# Reshaping an antibody interface with elongation factor 1-beta

The target, elongation factor 1-beta from Candidatus Aenigmatarchaeota archaeon: MGDVAVSLKIMPESPDTDLEKIKEDISKKIEIKDSKIEPLAFGLKALKILIIIPDEGMKNIENEIRSIDGISEVEIESSTVV

The starting antibody Fv, with domains VH and VL: VH: EVKLQESGAELVKPGASVKLSCKASGYTFTDYYYDWVKQRPGQGLEWIGNIDPENGETNYNEKFKNKATLTVDTSSSTAYMQLSSLTSDDSAVYYCARLMKPDSDKPKDYSRFWGQGTSVTVSS VL: DIVMTQSQKFMSTSVGDRVSITCKASQNVYPVVSWYQQKPGKSPKPLIYWAKMRDTGVPDRFTGSRSGTDFTLTISNVQSEDLADYFCEQLLEYPVTFGAGTKLELK

Co-folded model of the target and the binder:
Amino acid sequence: MGDVAVSLKIMPESPDTDLEKIKEDISKKIEIKDSKIEPLAFGLKALKILIIIPDEGMKNIENEIRSIDGISEVEIESSTVV
Amino acid sequence: EVKLQESGAELVKPGASVKLSCKASGYTFTDYYYDWVKQRPGQGLEWIGNIDPENGETNYNEKFKNKATLTVDTSSSTAYMQLSSLTSDDSAVYYCARLMKPDSDKPKDYSRFWGQGTSVTVSS
Amino acid sequence: DIVMTQSQKFMSTSVGDRVSITCKASQNVYPVVSWYQQKPGKSPKPLIYWAKMRDTGVPDRFTGSRSGTDFTLTISNVQSEDLADYFCEQLLEYPVTFGAGTKLELK
């Protein structure tokens, strides 16, 4: 089993939530390979990130990300063996 | 005090056009999008479209694209909606409502603020 | 278009009751849902934005919640002034869409 490239969409709790702070908090747990803040509609923004993790570590890192203050929802958009 | 003052009730004939106004006061006009919403008697709300007063860009519900035209006059802090080729189906209360722009740098209330509504009656 | 379905057109209640008004989105709209109160002859009054955030001046007895695509407005300790129509709104994508409304009536 090799590493997996995972794309995550991070939704904040409120429009006032600091997505750069959330990105910083995630980066303390894992290296972010790429990121962007994507406007969706009327004041809604999502943080999209790309991470590379060992396949067996997927469940742990998802749970750690979900535990970060200010996150409402974490959605796995894709995962691809690399 | 934040206020959206809509124009008075309209009684119009089929086939005519009407231009409704929505005058903003108590805040910076260009900080918000301006939406227009239709409500027929005893029915729910239908979103017509909105306009960004900074650049005049509009988004229309496809259902109203050939019925409504949205404009603004920033010098008078007023949003407008023109309804054309009126039919009895156009008889309704029309609301203007502001909504915060997503890219505002200011701490903001993310709730809509609504005008009082303008009644339009199209009579045969 | 995203359809917002309020399956209950009418709900009867008594002062002091707890009621829940539901709204189901036809697809994932994340928490980008607002709730409004509308009384006869009046414009909509905002209650909740972002599924659970109370607007300024809205009493604590109004709460919003989300479970997937199911959104709920709960009114605890219903007061006579709470008798009104209640609408949900999704703001994720154009066209902006509203639920058909739920009329809360006093028994």
């Amino acid at each position: 089993m090799g590493d997996v490239a995972v794309s995550l969409k991070i939704m904040p709790e409120s429009p006032d939530t600091d997505l750069e702070k959330i990105k910083e908090d995630i980066s303390k747990k894992i290296e972010i390979k790429d990121s962007k803040i994507e406007p969706l509609a009327f004041g809604l923004k999502a943080l999209k990130i790309l991470i590379i993790i060992p396949d067996e570590g997927m469940k742990n890192i998802e749970n750690e990300i979900r535990s970060i203050d200010g996150i409402s929802e974490v959605e796995i958009e894709s995962s691809t063996v690399v | 005090e934040v206020k959206l003052q809509e124009s008075g009730a309209e009684l119009v004939k089929p086939g005519a056009s009407v231009k409704l106004s929505c005058k903003a006061s108590g805040y910076t006009f260009t900080d918000y999008y301006y939406d227009w919403v239709k409500q027929r008697p005893g029915q729910g709300l239908e979103w017509i479209g909105n306009i960004d007063p900074e650049n005049g860009e509009t988004n229309y519900n496809e259902k109203f694209k050939n019925k409504a035209t949205l404009t603004v006059d920033t010098s008078s802090s007023t949003a407008y909606m023109q309804l054309s080729s009126l039919t009895s189906d156009d008889s309704a209360v029309y609301y203007c409502a502001r909504l915060m722009k997503p890219d505002s740098d200011k701490p903001k209330d993310y709730s809509r603020f609504w005008g009082q509504g303008t009644s339009v009656t199209v009579s045969s | 278009d995203i359809v917002m379905t309020q399956s209950q057109k009418f709900m009867s209640t008594s002062v002091g009751d707890r009621v829940s008004i539901t709204c189901k989105a036809s697809q994932n709209v994340y928490p980008v849902v607002s709730w409004y109160q509308q009384k006869p002859g009046k414009s909509p009054k905002p209650l909740i934005y972002w599924a659970k955030m109370r607007d300024t001046g809205v009493p604590d007895r109004f709460t919003g919640s989300r479970s997937g695509t199911d959104f709920t407005l709960t009114i605890s300790n219903v007061q006579s002034e709470d008798l009104a129509d209640y609408f949900c709104e999704q703001l994720l994508e154009y066209p902006v869409t509203f639920g058909a409304g739920t009329k809360l009536e006093l028994k």

The site includes a hydrophobic stretch from Leu40 to Leu44, a loop from Glu13 to Thr17, and strand residues Lys9, Met11, Glu73 and Glu75. Antibody residues are labelled VH or VL and numbered sequentially along each chain; unlabelled residues belong to the target.

All structures and binding outcomes here are computed, not measured. Each step modifies the running best, which is replaced only when predicted binding improves.

## Step 1: VL p.Pro31Phe

VL Pro31, in CDR-L1, only grazes Pro12. Is the variant predicted to bind more strongly?

Result: Yes, it appears to, and becomes the running best. VL Phe31 packs against Glu13, Ser14 and Leu44, and VL Tyr30 also reaches Leu44. The larger ring probably covers surface that proline leaves open.

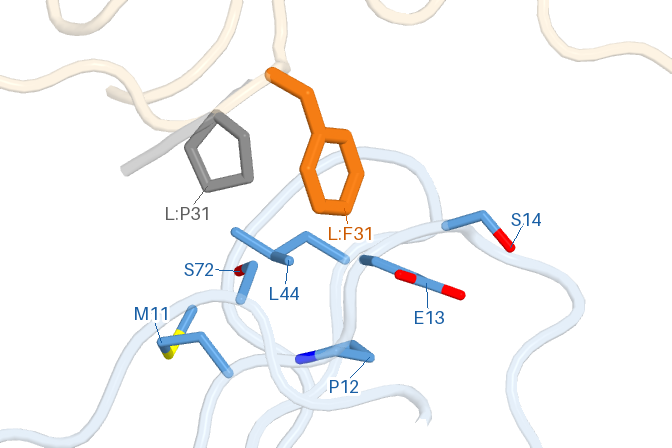
VL p.Pro31Phe near Glu13, Ser14 and Leu44, with the old side chain gray, the new one orange and target residues blue. Here and below, any dashes link polar atoms that lie close in one sampled model; the discussion ignores those that don't recur across predictions.

## Step 2: VH p.Met100Phe

VH Met100, in CDR-H3, rests against Phe42. Claim: this variant is a better binder. Agree or disagree?

Result: Disagree; predicted binding is about equal, so methionine stays. The ring touches Gly43 as well as Phe42, but the added contact seems to count for little.

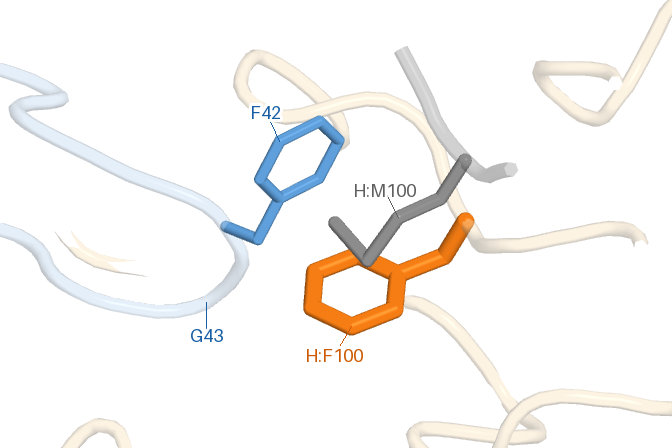
VH p.Met100Phe beside Phe42 and Gly43.

## Step 3: VH p.Pro102Tyr/p.Asp103Asn

In CDR-H3, VH Pro102 packs against Phe42, while VH Asp103 brushes Pro39. Does predicted binding drop?

Result: No, it climbs sharply, and both substitutions carry forward. The pose shifts: VH Tyr102 spans Pro15, Phe42, Gly43 and Leu44, with a backbone-to-backbone hydrogen bond to Phe42. VH Asn103 has no stable contact. VH Tyr33 and VH Asp35 now meet Phe42, while VH Met100 loosens its hold.

Tyrosine offers a broad ring and the backbone NH that proline lacks. That may explain the gain, though neither substitution is tested alone.

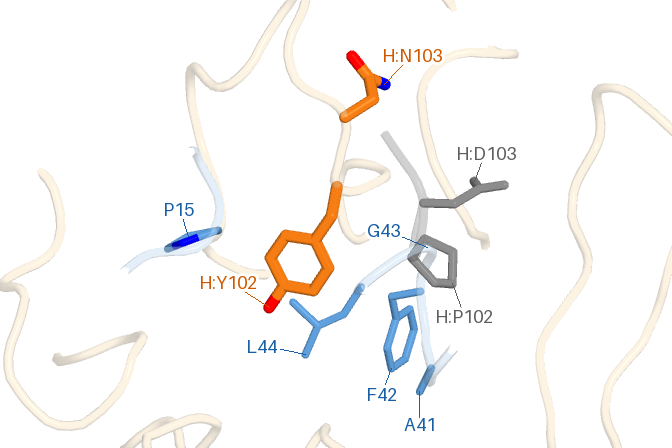
VH p.Pro102Tyr/p.Asp103Asn near Pro15, Phe42 and Leu44, with the old binder overlaid on the new pose.

## Step 4: VH p.Asn55Asp

VH Asn55, in CDR-H2, makes no lasting target contact. Is the variant worse than the running best?

Result: No, it is predicted to be equivalent, and asparagine stays. Aspartate makes no steady contact either, so its charge is probably too distant to matter.

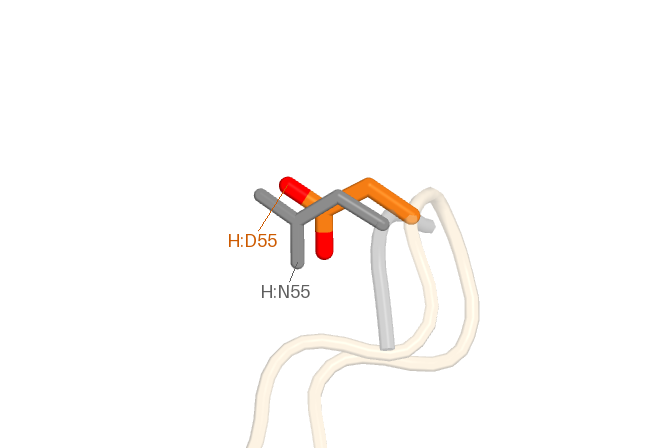
VH p.Asn55Asp, with no target residue close enough to draw.

## Step 5: VH p.Tyr102Ile / VL p.Tyr30Phe

VH Tyr102 covers Pro15 and Phe42 through Leu44. VL Tyr30, in CDR-L1, lies against Met11 and Glu73 and hydrogen-bonds to Glu75. Is binding lost?

Result: Yes, predicted binding declines steeply, so both tyrosines stay. VH Ile102 keeps the backbone bond but no longer packs on Phe42. VL Phe30 lacks the hydroxyl needed to bond with Glu75. Either loss could be responsible.

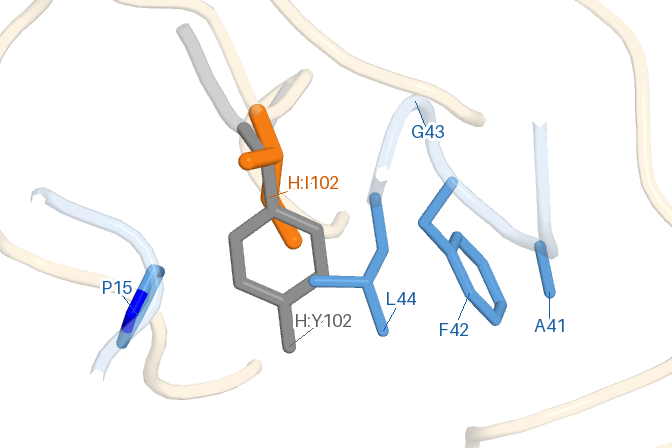
VH p.Tyr102Ile near Pro15, Phe42, Gly43 and Leu44.

## Step 6: VH p.Leu99Val / VL p.Trp50Leu

VH Leu99, in CDR-H3, touches Phe42. VL Trp50, in CDR-L2, covers Glu13, Ser14, Pro15 and Leu44 and hydrogen-bonds to the Glu13 backbone. Does this pair do anything to binding?

Result: Yes, it greatly weakens predicted binding and is dropped. VH Val99 still meets Phe42, but VL Leu50 retains only Pro15. The pose moves, taking VH Tyr33 and VH Asp35 off Phe42. Losing the indole's broad face and NH donor is a plausible cause, though valine may contribute.

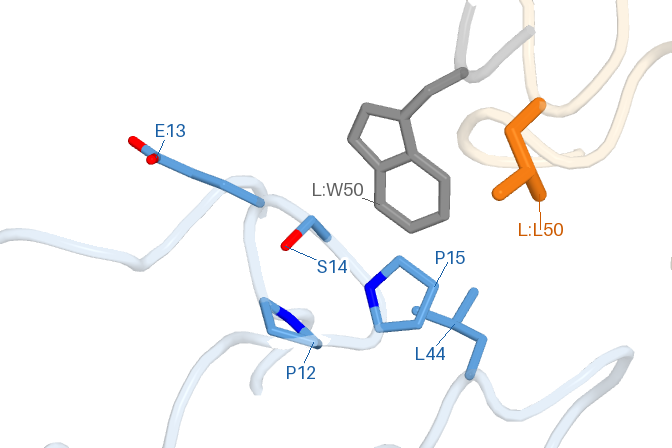
VL p.Trp50Leu beside Glu13, Ser14, Pro15 and Leu44.

## Step 7: VH p.Leu99His/p.Met100Pro

VH Leu99 packs against Phe42, which VH Met100 now only skims. Is the variant predicted to bind more strongly?

Result: Yes, it appears to, and becomes the running best. Both positions contact Phe42 much as before, while VH Asn103 gains a backbone hydrogen bond to Asp16. The direct contacts explain little; proline may stiffen CDR-H3 favorably, or histidine's flat ring may suit Phe42.

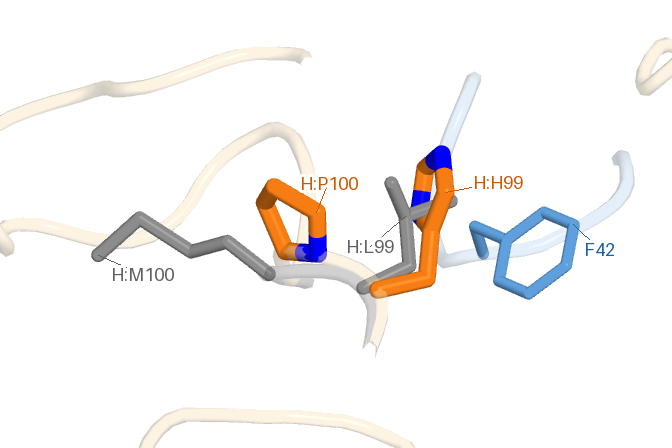
VH p.Leu99His/p.Met100Pro beside Phe42.

## Step 8: VH p.Tyr102Leu/p.Tyr110Val

VH Tyr102 bridges Pro15 and the Phe42 stretch. VH Tyr110, also in CDR-H3, packs on Pro15 and hydrogen-bonds to Asp16. Claim: this variant binds better. Agree or disagree?

Result: Disagree; it is predicted to bind worse and is set aside. VH Leu102 keeps most contacts but misses Gly43, and VH Val110 has no steady partner. VH Asn103 loses its hydrogen bonds to Asp16 and Gly43. The smaller side chains probably support the loop less well.

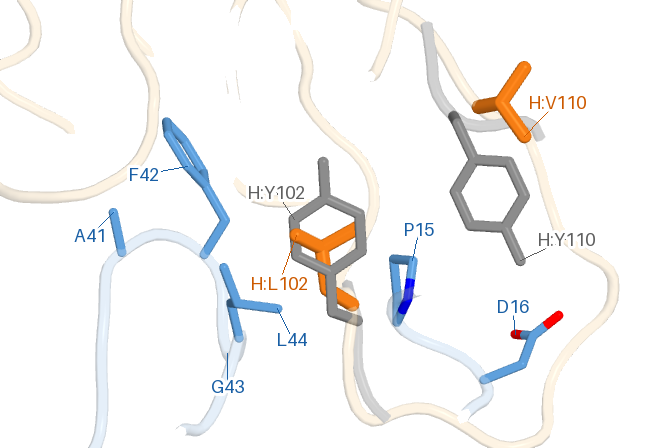
VH p.Tyr102Leu/p.Tyr110Val near Pro15, Asp16, Phe42 and Leu44.

## Step 9: VH p.His99Met / VL p.Val96Arg

VH His99 and VL Val96, in CDR-L3, both press against Phe42. Does predicted binding drop?

Result: Yes, it drops heavily, and neither substitution is kept. Both new residues still touch Phe42, but the pose shifts and VH Tyr33 and VH Asp35 lose it. A long, charged arginine probably fits poorly around this nonpolar ring, although methionine's share is unknown.

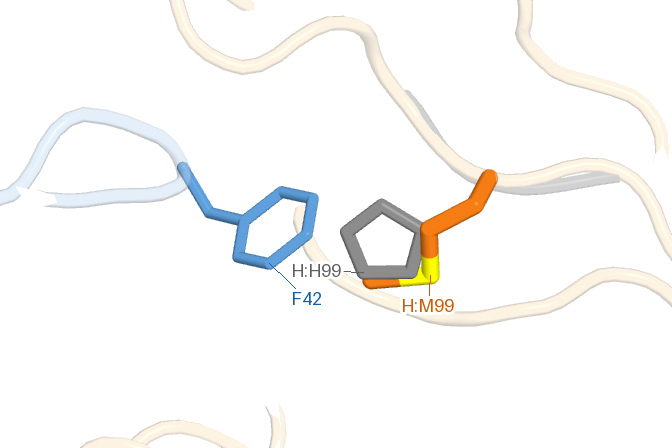
VH p.His99Met beside Phe42, with the old binder overlaid on the new pose.

## Step 10: VH p.Tyr102Ser/p.Tyr110Leu

Both tyrosines touch Pro15, with VH Tyr102 extending to Phe42 and Leu44 and VH Tyr110 bonding to Asp16. Is the variant worse than the running best?

Result: Yes, it is predicted to be worse, so the tyrosines remain. VH Ser102 adds a hydrogen bond to the Phe42 backbone but stops packing on Phe42 and Leu44. VH Leu110 keeps only Pro15, and VH Asn103 and VH Lys108 also release Asp16. The new bond apparently cannot offset these losses.

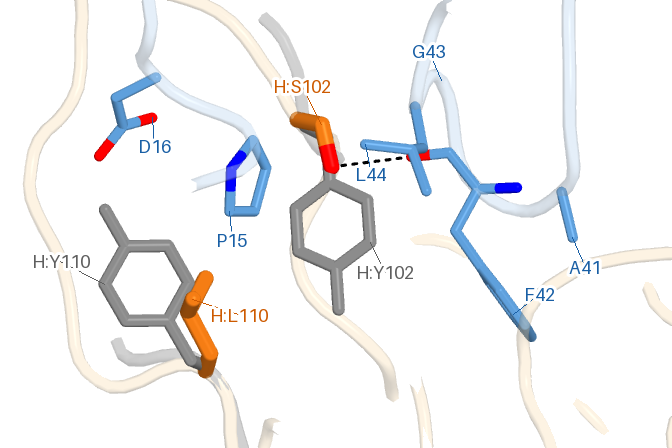
VH p.Tyr102Ser/p.Tyr110Leu near Pro15, Asp16, Phe42 and Leu44.

## Step 11: VL p.Leu92Ile

VL Leu92, in CDR-L3, packs against Leu40, and its backbone hydrogen-bonds to that of Ala41. Is binding lost?

Result: Yes, predicted binding declines, and leucine stays. Isoleucine preserves both interactions, so local contacts do not explain the result. Elsewhere, VL Tyr30 leaves Lys9 and VH Lys108 leaves Asp16; perhaps branching nearer the backbone nudges the fit.

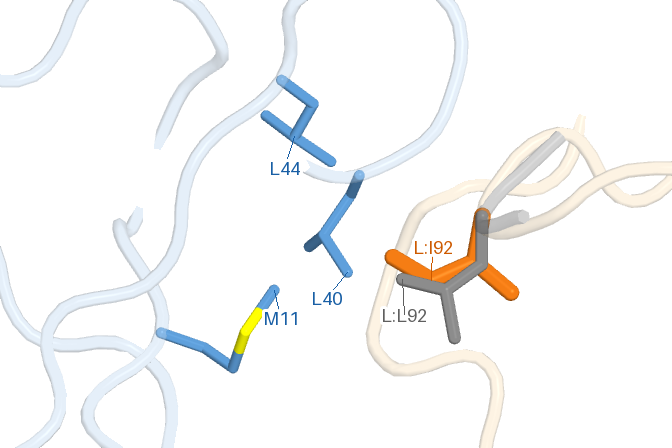
VL p.Leu92Ile near Met11, Leu40 and Leu44.

## Step 12: VH p.Tyr33Trp/p.Pro100Gln

VH Tyr33, in CDR-H1, sits against Phe42, which VH Pro100 grazes. Does this pair affect binding at all?

Result: Yes, it weakens predicted binding and is discarded. The Phe42 contacts persist, but VH Tyr110 loses its bond to Asp16, VL Phe31 leaves Ser72, and VL Trp50 stops packing on Glu13. Extra bulk or a looser loop may disturb these distant contacts.

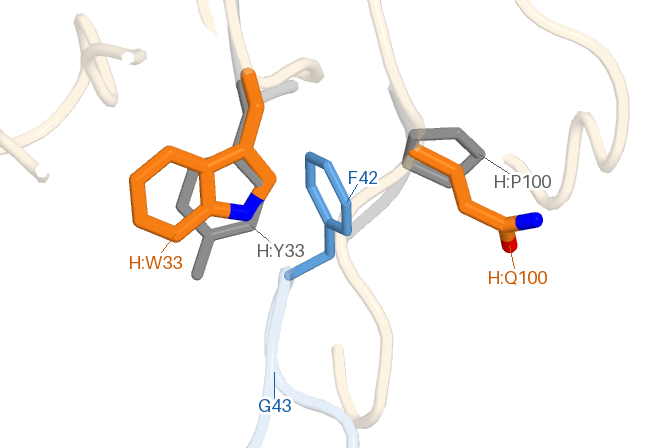
VH p.Tyr33Trp/p.Pro100Gln beside Phe42 and Gly43.

## Step 13: VH p.Tyr33Met/p.Asn103Phe

VH Tyr33 contacts Phe42. VH Asn103 packs against Lys45 and hydrogen-bonds to Asp16 and the Gly43 backbone. Is the variant predicted to bind more strongly?

Result: No, it appears to bind far more weakly and is not kept. VH Met33 has no stable contact, and VH Phe103 touches only Pro39. In the shifted pose, VH Tyr102 leaves Pro15 and Gly43. Losing both a ring at Phe42 and a polar anchor probably unseats the heavy chain.

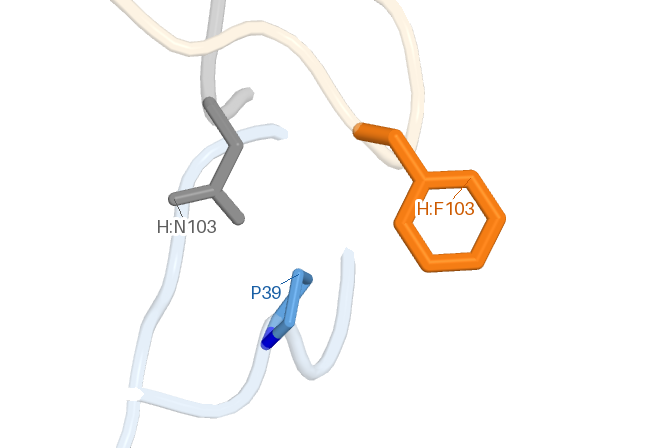
VH p.Asn103Phe beside Pro39, with the old binder overlaid on the new pose.

## Step 14: VH p.Tyr110Phe / VL p.Tyr30Phe

VH Tyr110 covers Pro15 and bonds to Asp16; VL Tyr30 covers Lys9, Met11, Glu73 and Glu75 and bonds to Glu75. Claim: removing both hydroxyls gives a better binder. Agree or disagree?

Result: Disagree; predicted binding is far worse, and both tyrosines stay. The rings keep most of their packing, but both hydrogen bonds vanish, as do the Asp16 contacts of VH Asn103 and VH Lys108. At least one hydroxyl appears important, probably as a donor to a carboxylate.

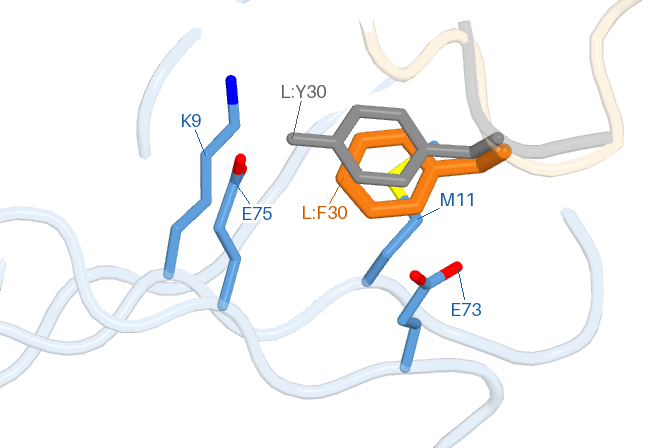
VL p.Tyr30Phe near Lys9, Met11, Glu73 and Glu75.

## Step 15: VH p.Tyr110His / VL p.Leu92Gln

VH Tyr110 engages Pro15 and Asp16, while VL Leu92 engages Leu40 and the Ala41 backbone. Does predicted binding drop?

Result: Yes, it falls steeply, leaving the running best unchanged. VH His110 makes no lasting contact, and VL Gln92 keeps the backbone bond but loses Leu40. Histidine may be too short, and glutamine too polar for its hydrophobic neighbor.

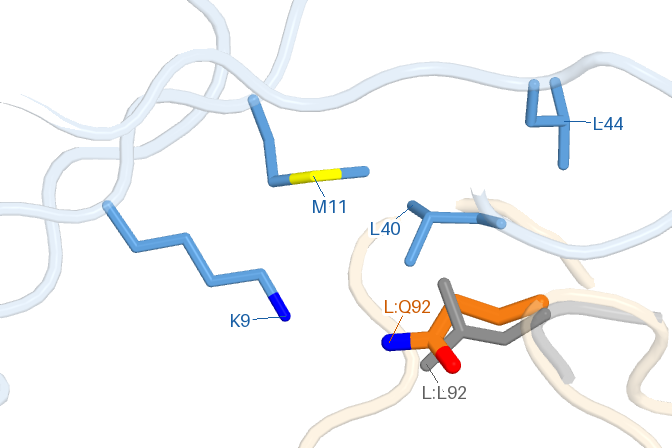
VL p.Leu92Gln near Met11, Leu40 and Leu44.

## The best design

The step 7 design is the overall best, predicted to bind far better than the start, with a confidently modelled interface. It carries VH p.Leu99His/p.Met100Pro/p.Pro102Tyr/p.Asp103Asn and VL p.Pro31Phe.

Its sequence: VH: EVKLQESGAELVKPGASVKLSCKASGYTFTDYYYDWVKQRPGQGLEWIGNIDPENGETNYNEKFKNKATLTVDTSSSTAYMQLSSLTSDDSAVYYCARHPKYNSDKPKDYSRFWGQGTSVTVSS VL: DIVMTQSQKFMSTSVGDRVSITCKASQNVYFVVSWYQQKPGKSPKPLIYWAKMRDTGVPDRFTGSRSGTDFTLTISNVQSEDLADYFCEQLLEYPVTFGAGTKLELK

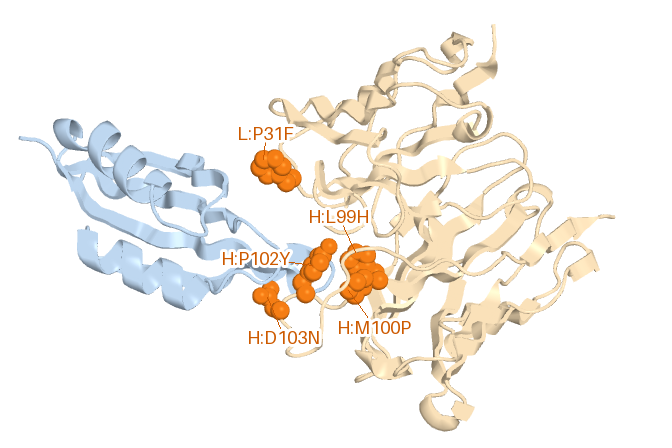
The final complex, with the target pale blue, the binder pale orange and side chains that differ from the start as orange spheres.

## What this target wants

The predictions favor enclosing Phe42 with VH Tyr33, VH His99, VH Tyr102, VL Leu91, VL Tyr94 and VL Val96. They favor broad aromatics at VH 102 and VL 50 to span Pro15 and Leu44, phenylalanine over proline at VL 31, and leucine at VL 92 against Leu40.

Around the edges, the favored design pairs acidic residues with donors: VH Tyr110 with Asp16, VL Tyr30 with Glu75, and VL Asn28 and VL Arg66 with Glu73. VH Asn103 links Asp16 and Gly43, perhaps helped by VH Pro100.

The predictions argue against shrinking the large aromatics, removing those tyrosine hydroxyls, or placing arginine or extra bulk beside Phe42. Most of this evidence comes from paired substitutions, so the combinations are better supported than any single residue's role.